Designing an antibody against a bacterial 2Fe-2S ferredoxin-type protein

The target, a bacterial 2Fe-2S ferredoxin-type domain-containing protein: MRRCPERYPARVHHEVELRRRVRDRIETLRVELADGATLRDAARGAGLPIARACGGLSLCAHCGLQVLSGAEHLSAETPEETRAKQRNRVPAEQRLSCQARVGGPVVVTARYW

The starting antibody Fv, with heavy and light variable domains: VH: EVKLVESGGGLVQPGGSLRLACATSGFTFNKYGMSWVRQPPGKALEWLGFIRDESYGYTTEYSASVKGRFTISRDNSQSSLYLQMNTLRAEDSATYYCARDDRYTPNILTYWGQGTLVTVSA VL: DIVMTQSPSSLAVSAGEKVTMNCKSSQSLFIEDLLADGLAWYQQKPGQSPKLLIYWADLRASGVPDRFTGSGSGTDFALTISSVQAEDLAVYYCKQHRNGSTFGGGTKLEIK

Folding the sequences together gives this model.
Amino acid sequence: MRRCPERYPARVHHEVELRRRVRDRIETLRVELADGATLRDAARGAGLPIARACGGLSLCAHCGLQVLSGAEHLSAETPEETRAKQRNRVPAEQRLSCQARVGGPVVVTARYW
Amino acid sequence: EVKLVESGGGLVQPGGSLRLACATSGFTFNKYGMSWVRQPPGKALEWLGFIRDESYGYTTEYSASVKGRFTISRDNSQSSLYLQMNTLRAEDSATYYCARDDRYTPNILTYWGQGTLVTVSA
Amino acid sequence: DIVMTQSPSSLAVSAGEKVTMNCKSSQSLFIEDLLADGLAWYQQKPGQSPKLLIYWADLRASGVPDRFTGSGSGTDFALTISSVQAEDLAVYYCKQHRNGSTFGGGTKLEIK
Repeated sequence: MRRCPERYPARVHHEVELRRRVRDRIETLRVELADGATLRDAARGAGLPIARACGGLSLCAHCGLQVLSGAEHLSAETPEETRAKQRNRVPAEQRLSCQARVGGPVVVTARYW
Repeated sequence: EVKLVESGGGLVQPGGSLRLACATSGFTFNKYGMSWVRQPPGKALEWLGFIRDESYGYTTEYSASVKGRFTISRDNSQSSLYLQMNTLRAEDSATYYCARDDRYTPNILTYWGQGTLVTVSA
Repeated sequence: DIVMTQSPSSLAVSAGEKVTMNCKSSQSLFIEDLLADGLAWYQQKPGQSPKLLIYWADLRASGVPDRFTGSGSGTDFALTISSVQAEDLAVYYCKQHRNGSTFGGGTKLEIK
């Protein structure tokens, strides 16, 4: 039903830096996310193309992002994410953006931006 | 707290062998690649090789200077890294460091031990 | 094999001055798939182990002060310290991390 607006006690937010190439420059986009939001949410918030997740069953793995910095601020890979990466030949150095939840500052890039 | 502690250094004769160990704590060891780096007294740092994390099946790579003579291994149950050095030469005299790679990028050496000294001398 | 050349080999400056040291690679360090150059900078203070300062050419490691800035791309890179502090006395090494690793020869920074 209808909800009252939440009085905001300061929710923890984290900055995600997203890098893409525009001609001969690397463009940096920055998005603020609530604690526990996914890297996919960051890409969508920045207006960058990102593949749709296939729900929690990990049917595809087209949402891979390279983590350039801040790996310690991401939720740990689950065995499910690791197996999905192996099945789909996603490089081990990438995270599936639909699975990686943000708990601190992070810098990412993707081949398809 | 991430800690890396090297041991096993000492005096050895040319042609001899030595095994260095790097005891680690404060992180999930099998999730990280590990490197060995050396530094002769008063000289530059030299990367020797690394051993990858479990996602890559713990494969190794070596610099040309030590390939065939040195072997990097790990014991994940004891969170320990090893360097087996065979056929030692005077130019192998150095302080030897272990270092932990970044979680997702090999060869970005984010944490370093304090080093152990190896002296190869007749 | 990728050769890393640093210059100058040493320099001395007064506290508060700006310094720039250079690193040149024999091959491009740019990795197209990652949109980043595989170049890192390490600081080694006297009697200490090396410490990571910069990686991917321009990203500061955790806890590294803002006065340290990495720049450059391709084959030409620089480390700039905007206002040198007494504790910055060290040898600075660049290292490529595109294909294996290769350190440069180092730049020794002294503070007057």

The site on the target includes basic residues (R19, R20, R21, R111), an uncharged stretch of strand (Q66 to S69) and acidic residues (E77, E93). All structures and outcomes here are computed rather than measured, and real binding may differ.

Antibody residues are marked heavy or light, and unmarked residues belong to the target. Numbering is sequential along each chain. Each mutant is made from the best design so far, called the parent sequence.

Mutant 1. Problem: Is combining light F to D at position 30, D to E at 33 and L to N at 35 deleterious to binding? Solution: Yes, it is predicted to be severely deleterious. In the parent, light D33 forms a salt bridge with R111, light L35 rests against R20 and R21, and light F30 grazes R21. The mutant cannot be placed reliably on the target, and no single substitution can be blamed.

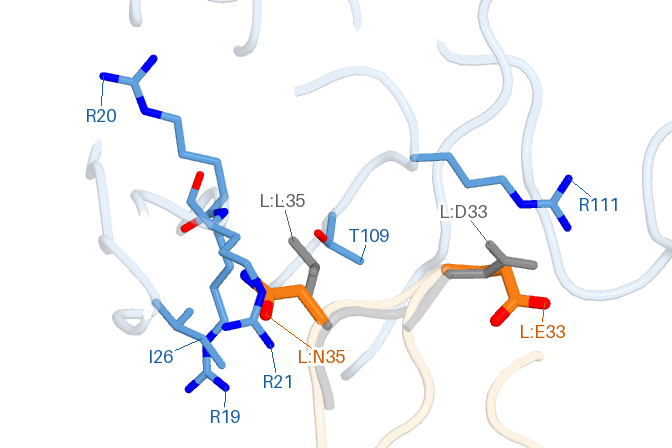
Light L to N at 35 and D to E at 33 are overlaid on the parent's pose near R20, R21 and R111, with old side chains gray, new ones orange and target residues blue. Throughout, dashed lines are the polar contacts of just the one model drawn; some don't hold up in repeat predictions, and the text doesn't count them.

Mutant 2. Problem: In which direction does affinity shift with heavy R to M at position 103, light Y to W at 55 and light L to V at 59? Solution: Downward; predicted affinity drops sharply. In the parent, heavy R103 pairs with E77, light Y55 lies against S69, and light L59 brushes R19, L68 and S69. Methionine cannot form a salt bridge, which may contribute, but the new contacts are uncertain.

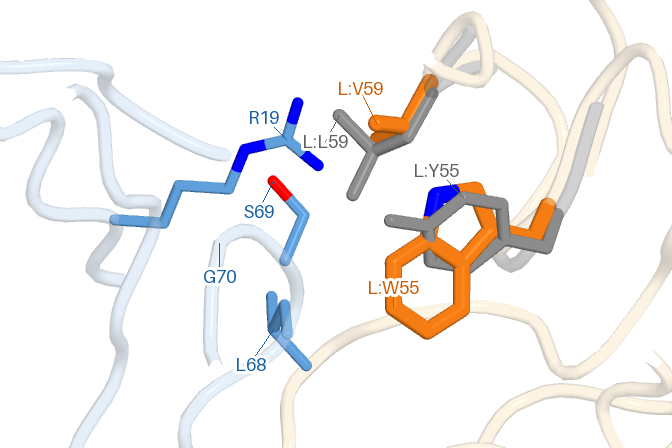
Light Y to W at 55 and L to V at 59 are overlaid on the parent's pose beside R19, L68 and S69.

Mutant 3. Problem: How does a mutant with heavy Y to A at position 104, light E to D at 32 and light L to D at 35 rank against the parent sequence? Solution: Far below it in predicted binding. Heavy Y104 contacts A71, E93 and R95 and hydrogen bonds to E77, while light E32 only skims R21. No dependable binding arrangement emerges, plausibly because the tyrosine ring and the nonpolar light L35 are both gone.

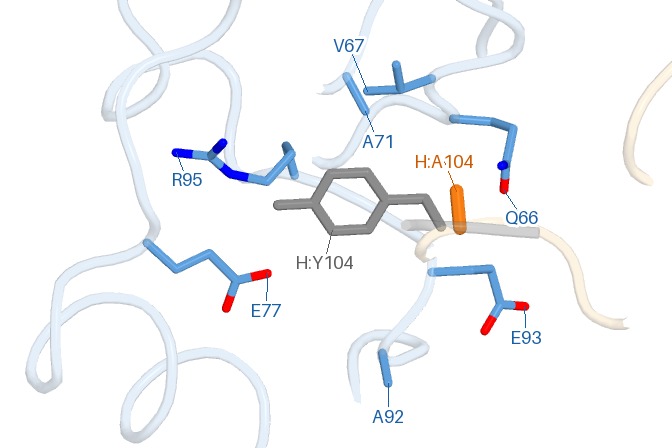
Heavy Y to A at 104 is overlaid on the parent's pose among A71, E77, E93 and R95.

Mutant 4. Problem: Does light D to I at position 33 give tighter, looser or the same binding? Solution: Much looser, by prediction. Isoleucine has no charge to pair with R111, and the antibody finds no convincing position. This single substitution suggests that the aspartate's salt bridge is an important anchor.

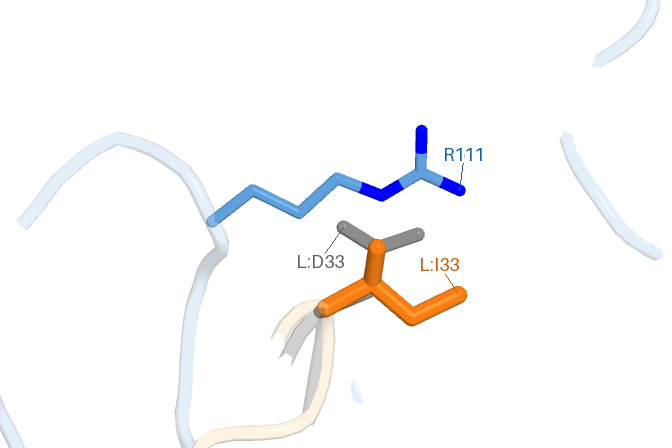
Light D to I at 33 is shown with R111.

Mutant 5. Problem: Is heavy Y to G at position 56, together with light W to I at 56, deleterious? Solution: Yes, binding is expected to weaken. Heavy Y56 touches A92 and hydrogen bonds to E93, whereas glycine makes no lasting contact. Light I56 still meets L68 but lacks the tryptophan's hydrogen bond to its backbone, and heavy Y104 loses its bond to E77. Light L34 gains contact with L68 and light Y55 bonds to that residue's backbone, evidently without making up the loss.

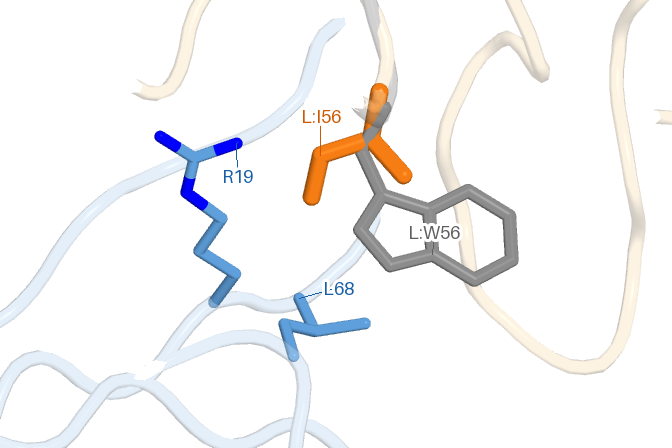
Light W to I at 56 is shown with R19 and L68.

Mutant 6. Problem: Which way does light D to Q at position 33 move affinity? Solution: Downward; computed affinity falls, though less than with isoleucine. The new contacts are unresolved, but glutamine is polar and uncharged, so polarity alone seems a poor replacement for the negative charge facing R111.

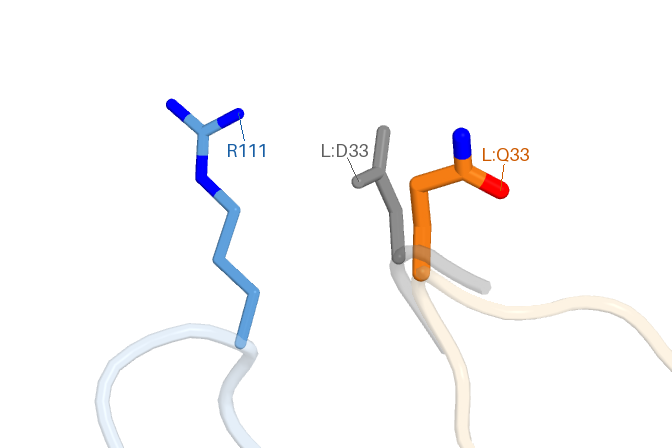
Light D to Q at 33 is shown with R111.

Mutant 7. Problem: Where does light L to G at position 35 rank against the parent sequence? Solution: Far below it in modelled binding. Glycine removes the side chain that lies against R20 and R21, and the complex becomes ill defined. Arginine has a hydrocarbon stem below its charged tip, which may explain why leucine suits this spot.

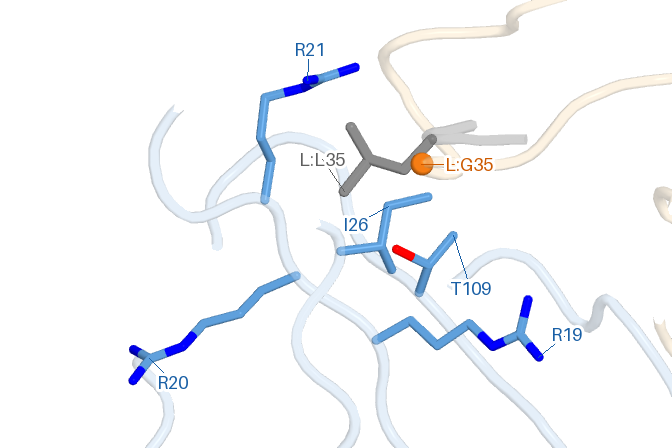
Light L to G at 35 is overlaid on the parent's pose near R20, R21 and I26.

Mutant 8. Problem: What is the verdict on light L to G at position 59: tighter, looser or the same? Solution: Predicted binding is much looser. The leucine's glancing contacts with R19, L68 and S69 do not explain so large a loss, and the mutant has no trustworthy placement. Glycine may make the second light-chain loop too flexible.

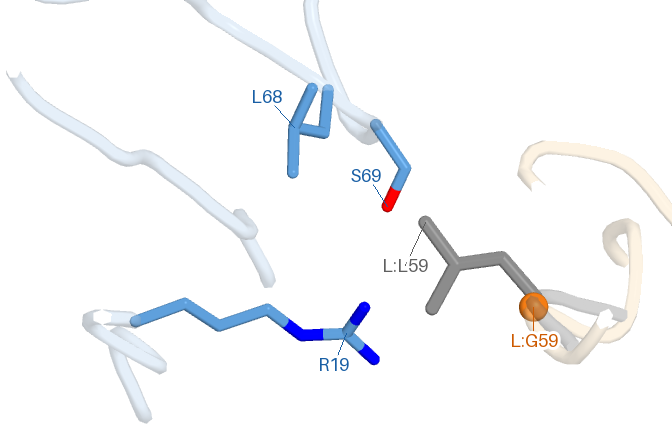
Light L to G at 59 is overlaid on the parent's pose near R19, L68 and S69.

Mutant 9. Problem: Is light L to Y at position 34 deleterious to binding? Solution: No; it is predicted to be advantageous, and this mutant replaces the starting design as the parent sequence. Tyrosine keeps the leucine's contact with Q66, and neighboring light D33 gains a backbone hydrogen bond to Q66. The larger ring may settle the loop against the target's strand.

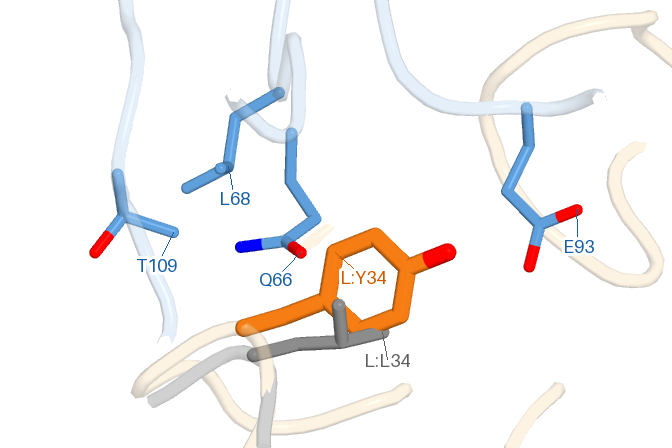
Light L to Y at 34 is shown with Q66, L68, E93 and T109.

Mutant 10. Problem: In which direction does light E to D at position 32 shift affinity? Solution: Neither; predicted affinity is about unchanged, and the parent keeps its glutamate. Light E32 now forms a salt bridge with R21, and aspartate does too, so this pairing appears to tolerate a shorter side chain.

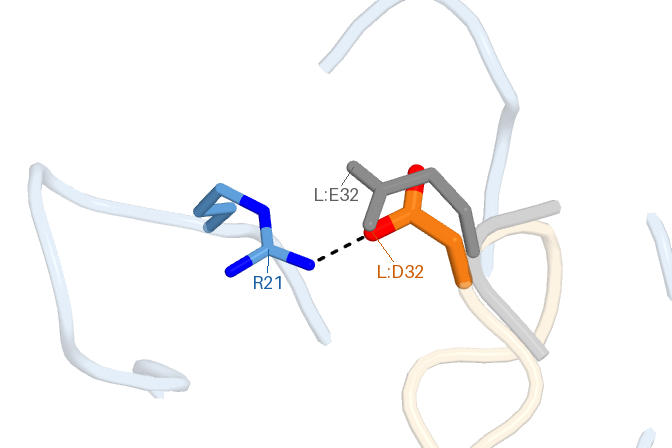
Light E to D at 32 is shown with R21.

Mutant 11. Problem: How does a mutant with light I to K at position 31, G to A at 38 and G to L at 100 rank against the parent sequence? Solution: Above it in predicted binding, so all three substitutions are carried forward. None of these positions touches the target consistently before or after, so contacts do not explain the gain. Replacing glycines might stiffen the loops, but the individual contributions are unknown.

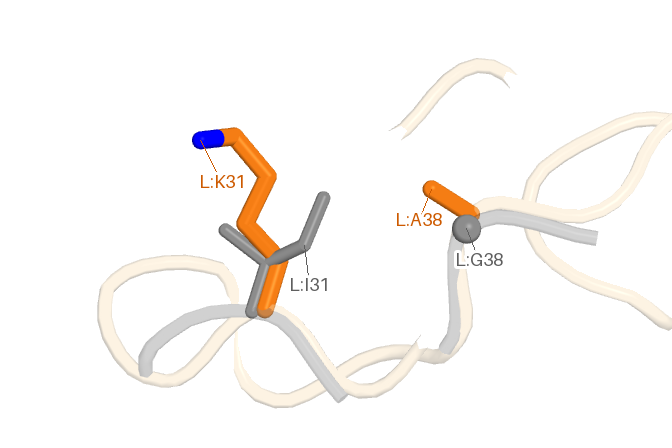
Light I to K at 31 and G to A at 38 are shown, with no target residue close enough to draw.

Mutant 12. Problem: Is binding tighter, looser or the same with heavy Y to H at position 104? Solution: Looser, according to the prediction. Histidine keeps contact with A71 and R95 and bonds to the backbone of E93, but loses the hydrogen bond to E77, perhaps for lack of reach. Added contacts of light Y34 with L68 and light D58 with R19, the latter a salt bridge, do not compensate.

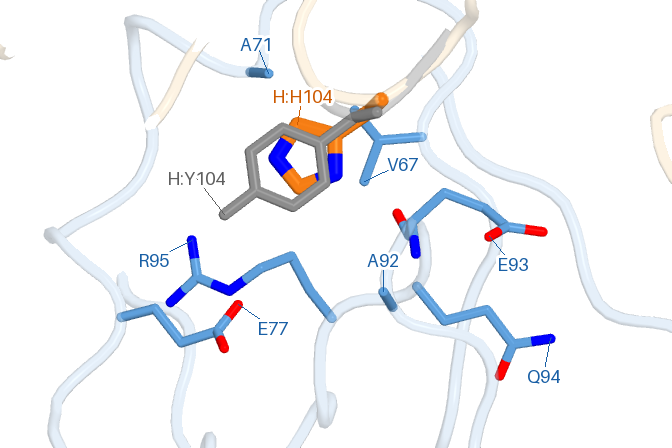
Heavy Y to H at 104 is shown with A71, E77, E93 and R95.

Mutant 13. Problem: Is heavy Y to D at position 104 deleterious? Solution: Yes, the expected loss of binding is large. The mutant's contacts cannot be assigned, but aspartate removes the ring and would put a negative charge near E77 and E93. Lost packing and repulsion could explain why it fares worse than histidine.

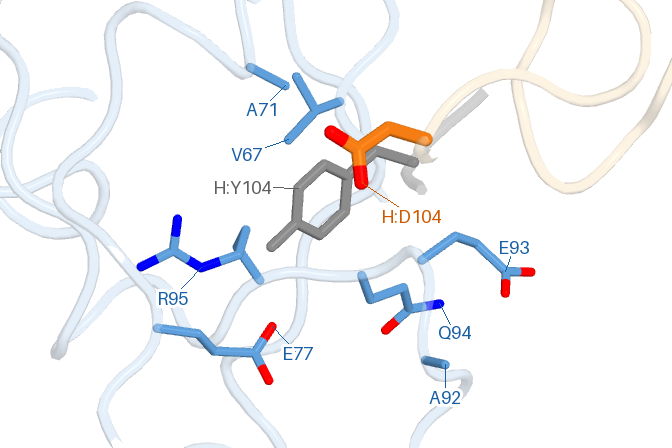
Heavy Y to D at 104 is shown with A71, E77, E93 and R95.

Mutant 14. Problem: Which way does affinity move with light L to I at position 35 and Y to S at 55? Solution: Upward; predicted affinity rises, and both substitutions enter the parent sequence. Light I35 keeps the contacts with R20 and R21 but gives up I26. At framework position light 55, serine drops the contact with S69 and only grazes L68. Meanwhile, heavy Y104 gains contact with V67, light Y34 reaches L68, and light F30 trades I26 for R21. The benefit may come from this repacking, though neither substitution can be credited alone.

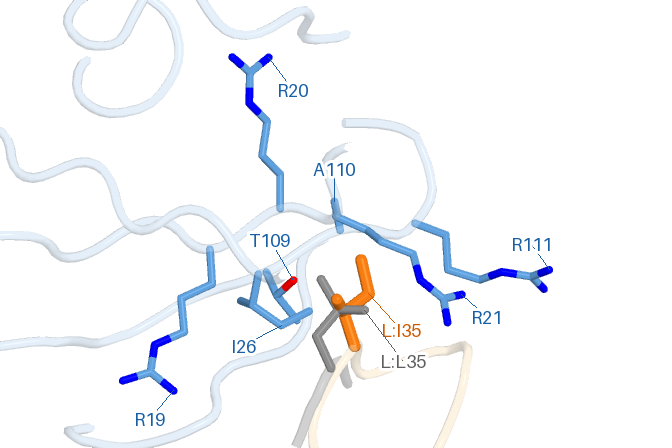
Light L to I at 35 is shown with R20, R21 and I26.

Mutant 15. Problem: Where does heavy Y to L at position 56, with light I to D at 35, rank against the parent sequence? Solution: Far below it in computed binding, so neither is kept. Heavy L56 loses the hydrogen bond to E93 and scarcely reaches A92. Light D35 touches R21 but loses R20 and forms no salt bridge, a reminder that nearby opposite charges need not pair.

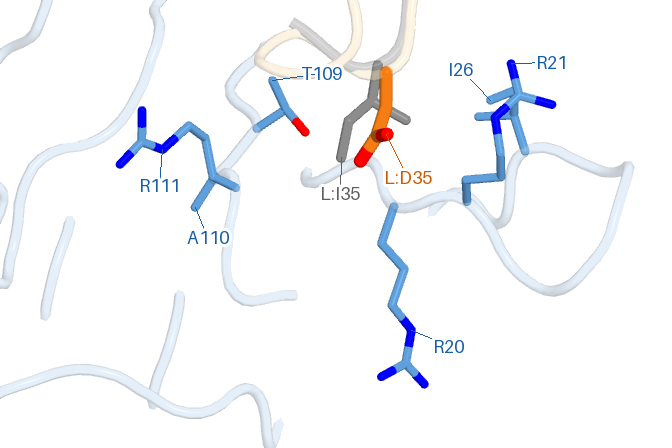
Light I to D at 35 is shown with R20, R21 and R111.

The best design is mutant 14, which is predicted to bind far better than the start, with a confidently modelled interface. Its heavy chain is unchanged. Its light chain carries I to K at position 31, L to Y at 34, L to I at 35, G to A at 38, Y to S at 55 and G to L at 100.

The final design: VH: EVKLVESGGGLVQPGGSLRLACATSGFTFNKYGMSWVRQPPGKALEWLGFIRDESYGYTTEYSASVKGRFTISRDNSQSSLYLQMNTLRAEDSATYYCARDDRYTPNILTYWGQGTLVTVSA VL: DIVMTQSPSSLAVSAGEKVTMNCKSSQSLFKEDYIADALAWYQQKPGQSPKLLISWADLRASGVPDRFTGSGSGTDFALTISSVQAEDLAVYYCKQHRNLSTFGGGTKLEIK

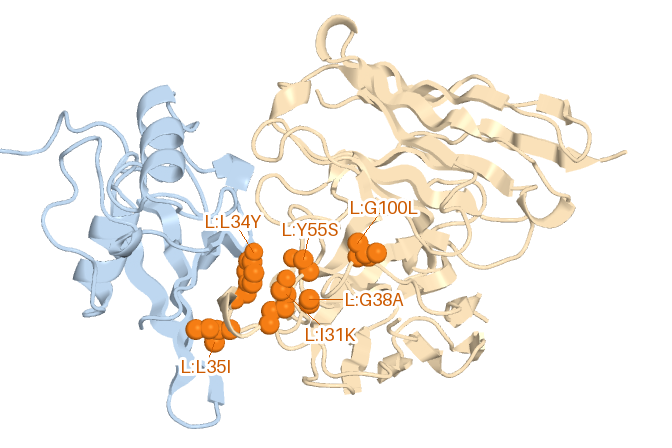
The whole final complex shows the target in pale blue and the antibody in pale orange, with side chains that differ from the start as orange spheres.

For this target, the predictions favor acidic side chains at light 32, 33 and 58, paired with R21, R111 and R19 respectively, and a branched nonpolar residue at light 35 against R20 and R21. Around L68 they favor light Y34, light W56 and light L59, while light 55 can be small, at least alongside light I35. On the acidic side, they favor heavy Y104, whose ring packs and whose hydroxyl can reach E77. Heavy R103 and heavy Y56 add bonds to E77 and E93, though neither is tested alone.

The predictions disfavor removing the charge at light 33, placing glycine at light 35 or 59, and replacing heavy Y104 with histidine or aspartate. Asparagine and aspartate at light 35 also look unfavorable, although that evidence comes only from combined substitutions.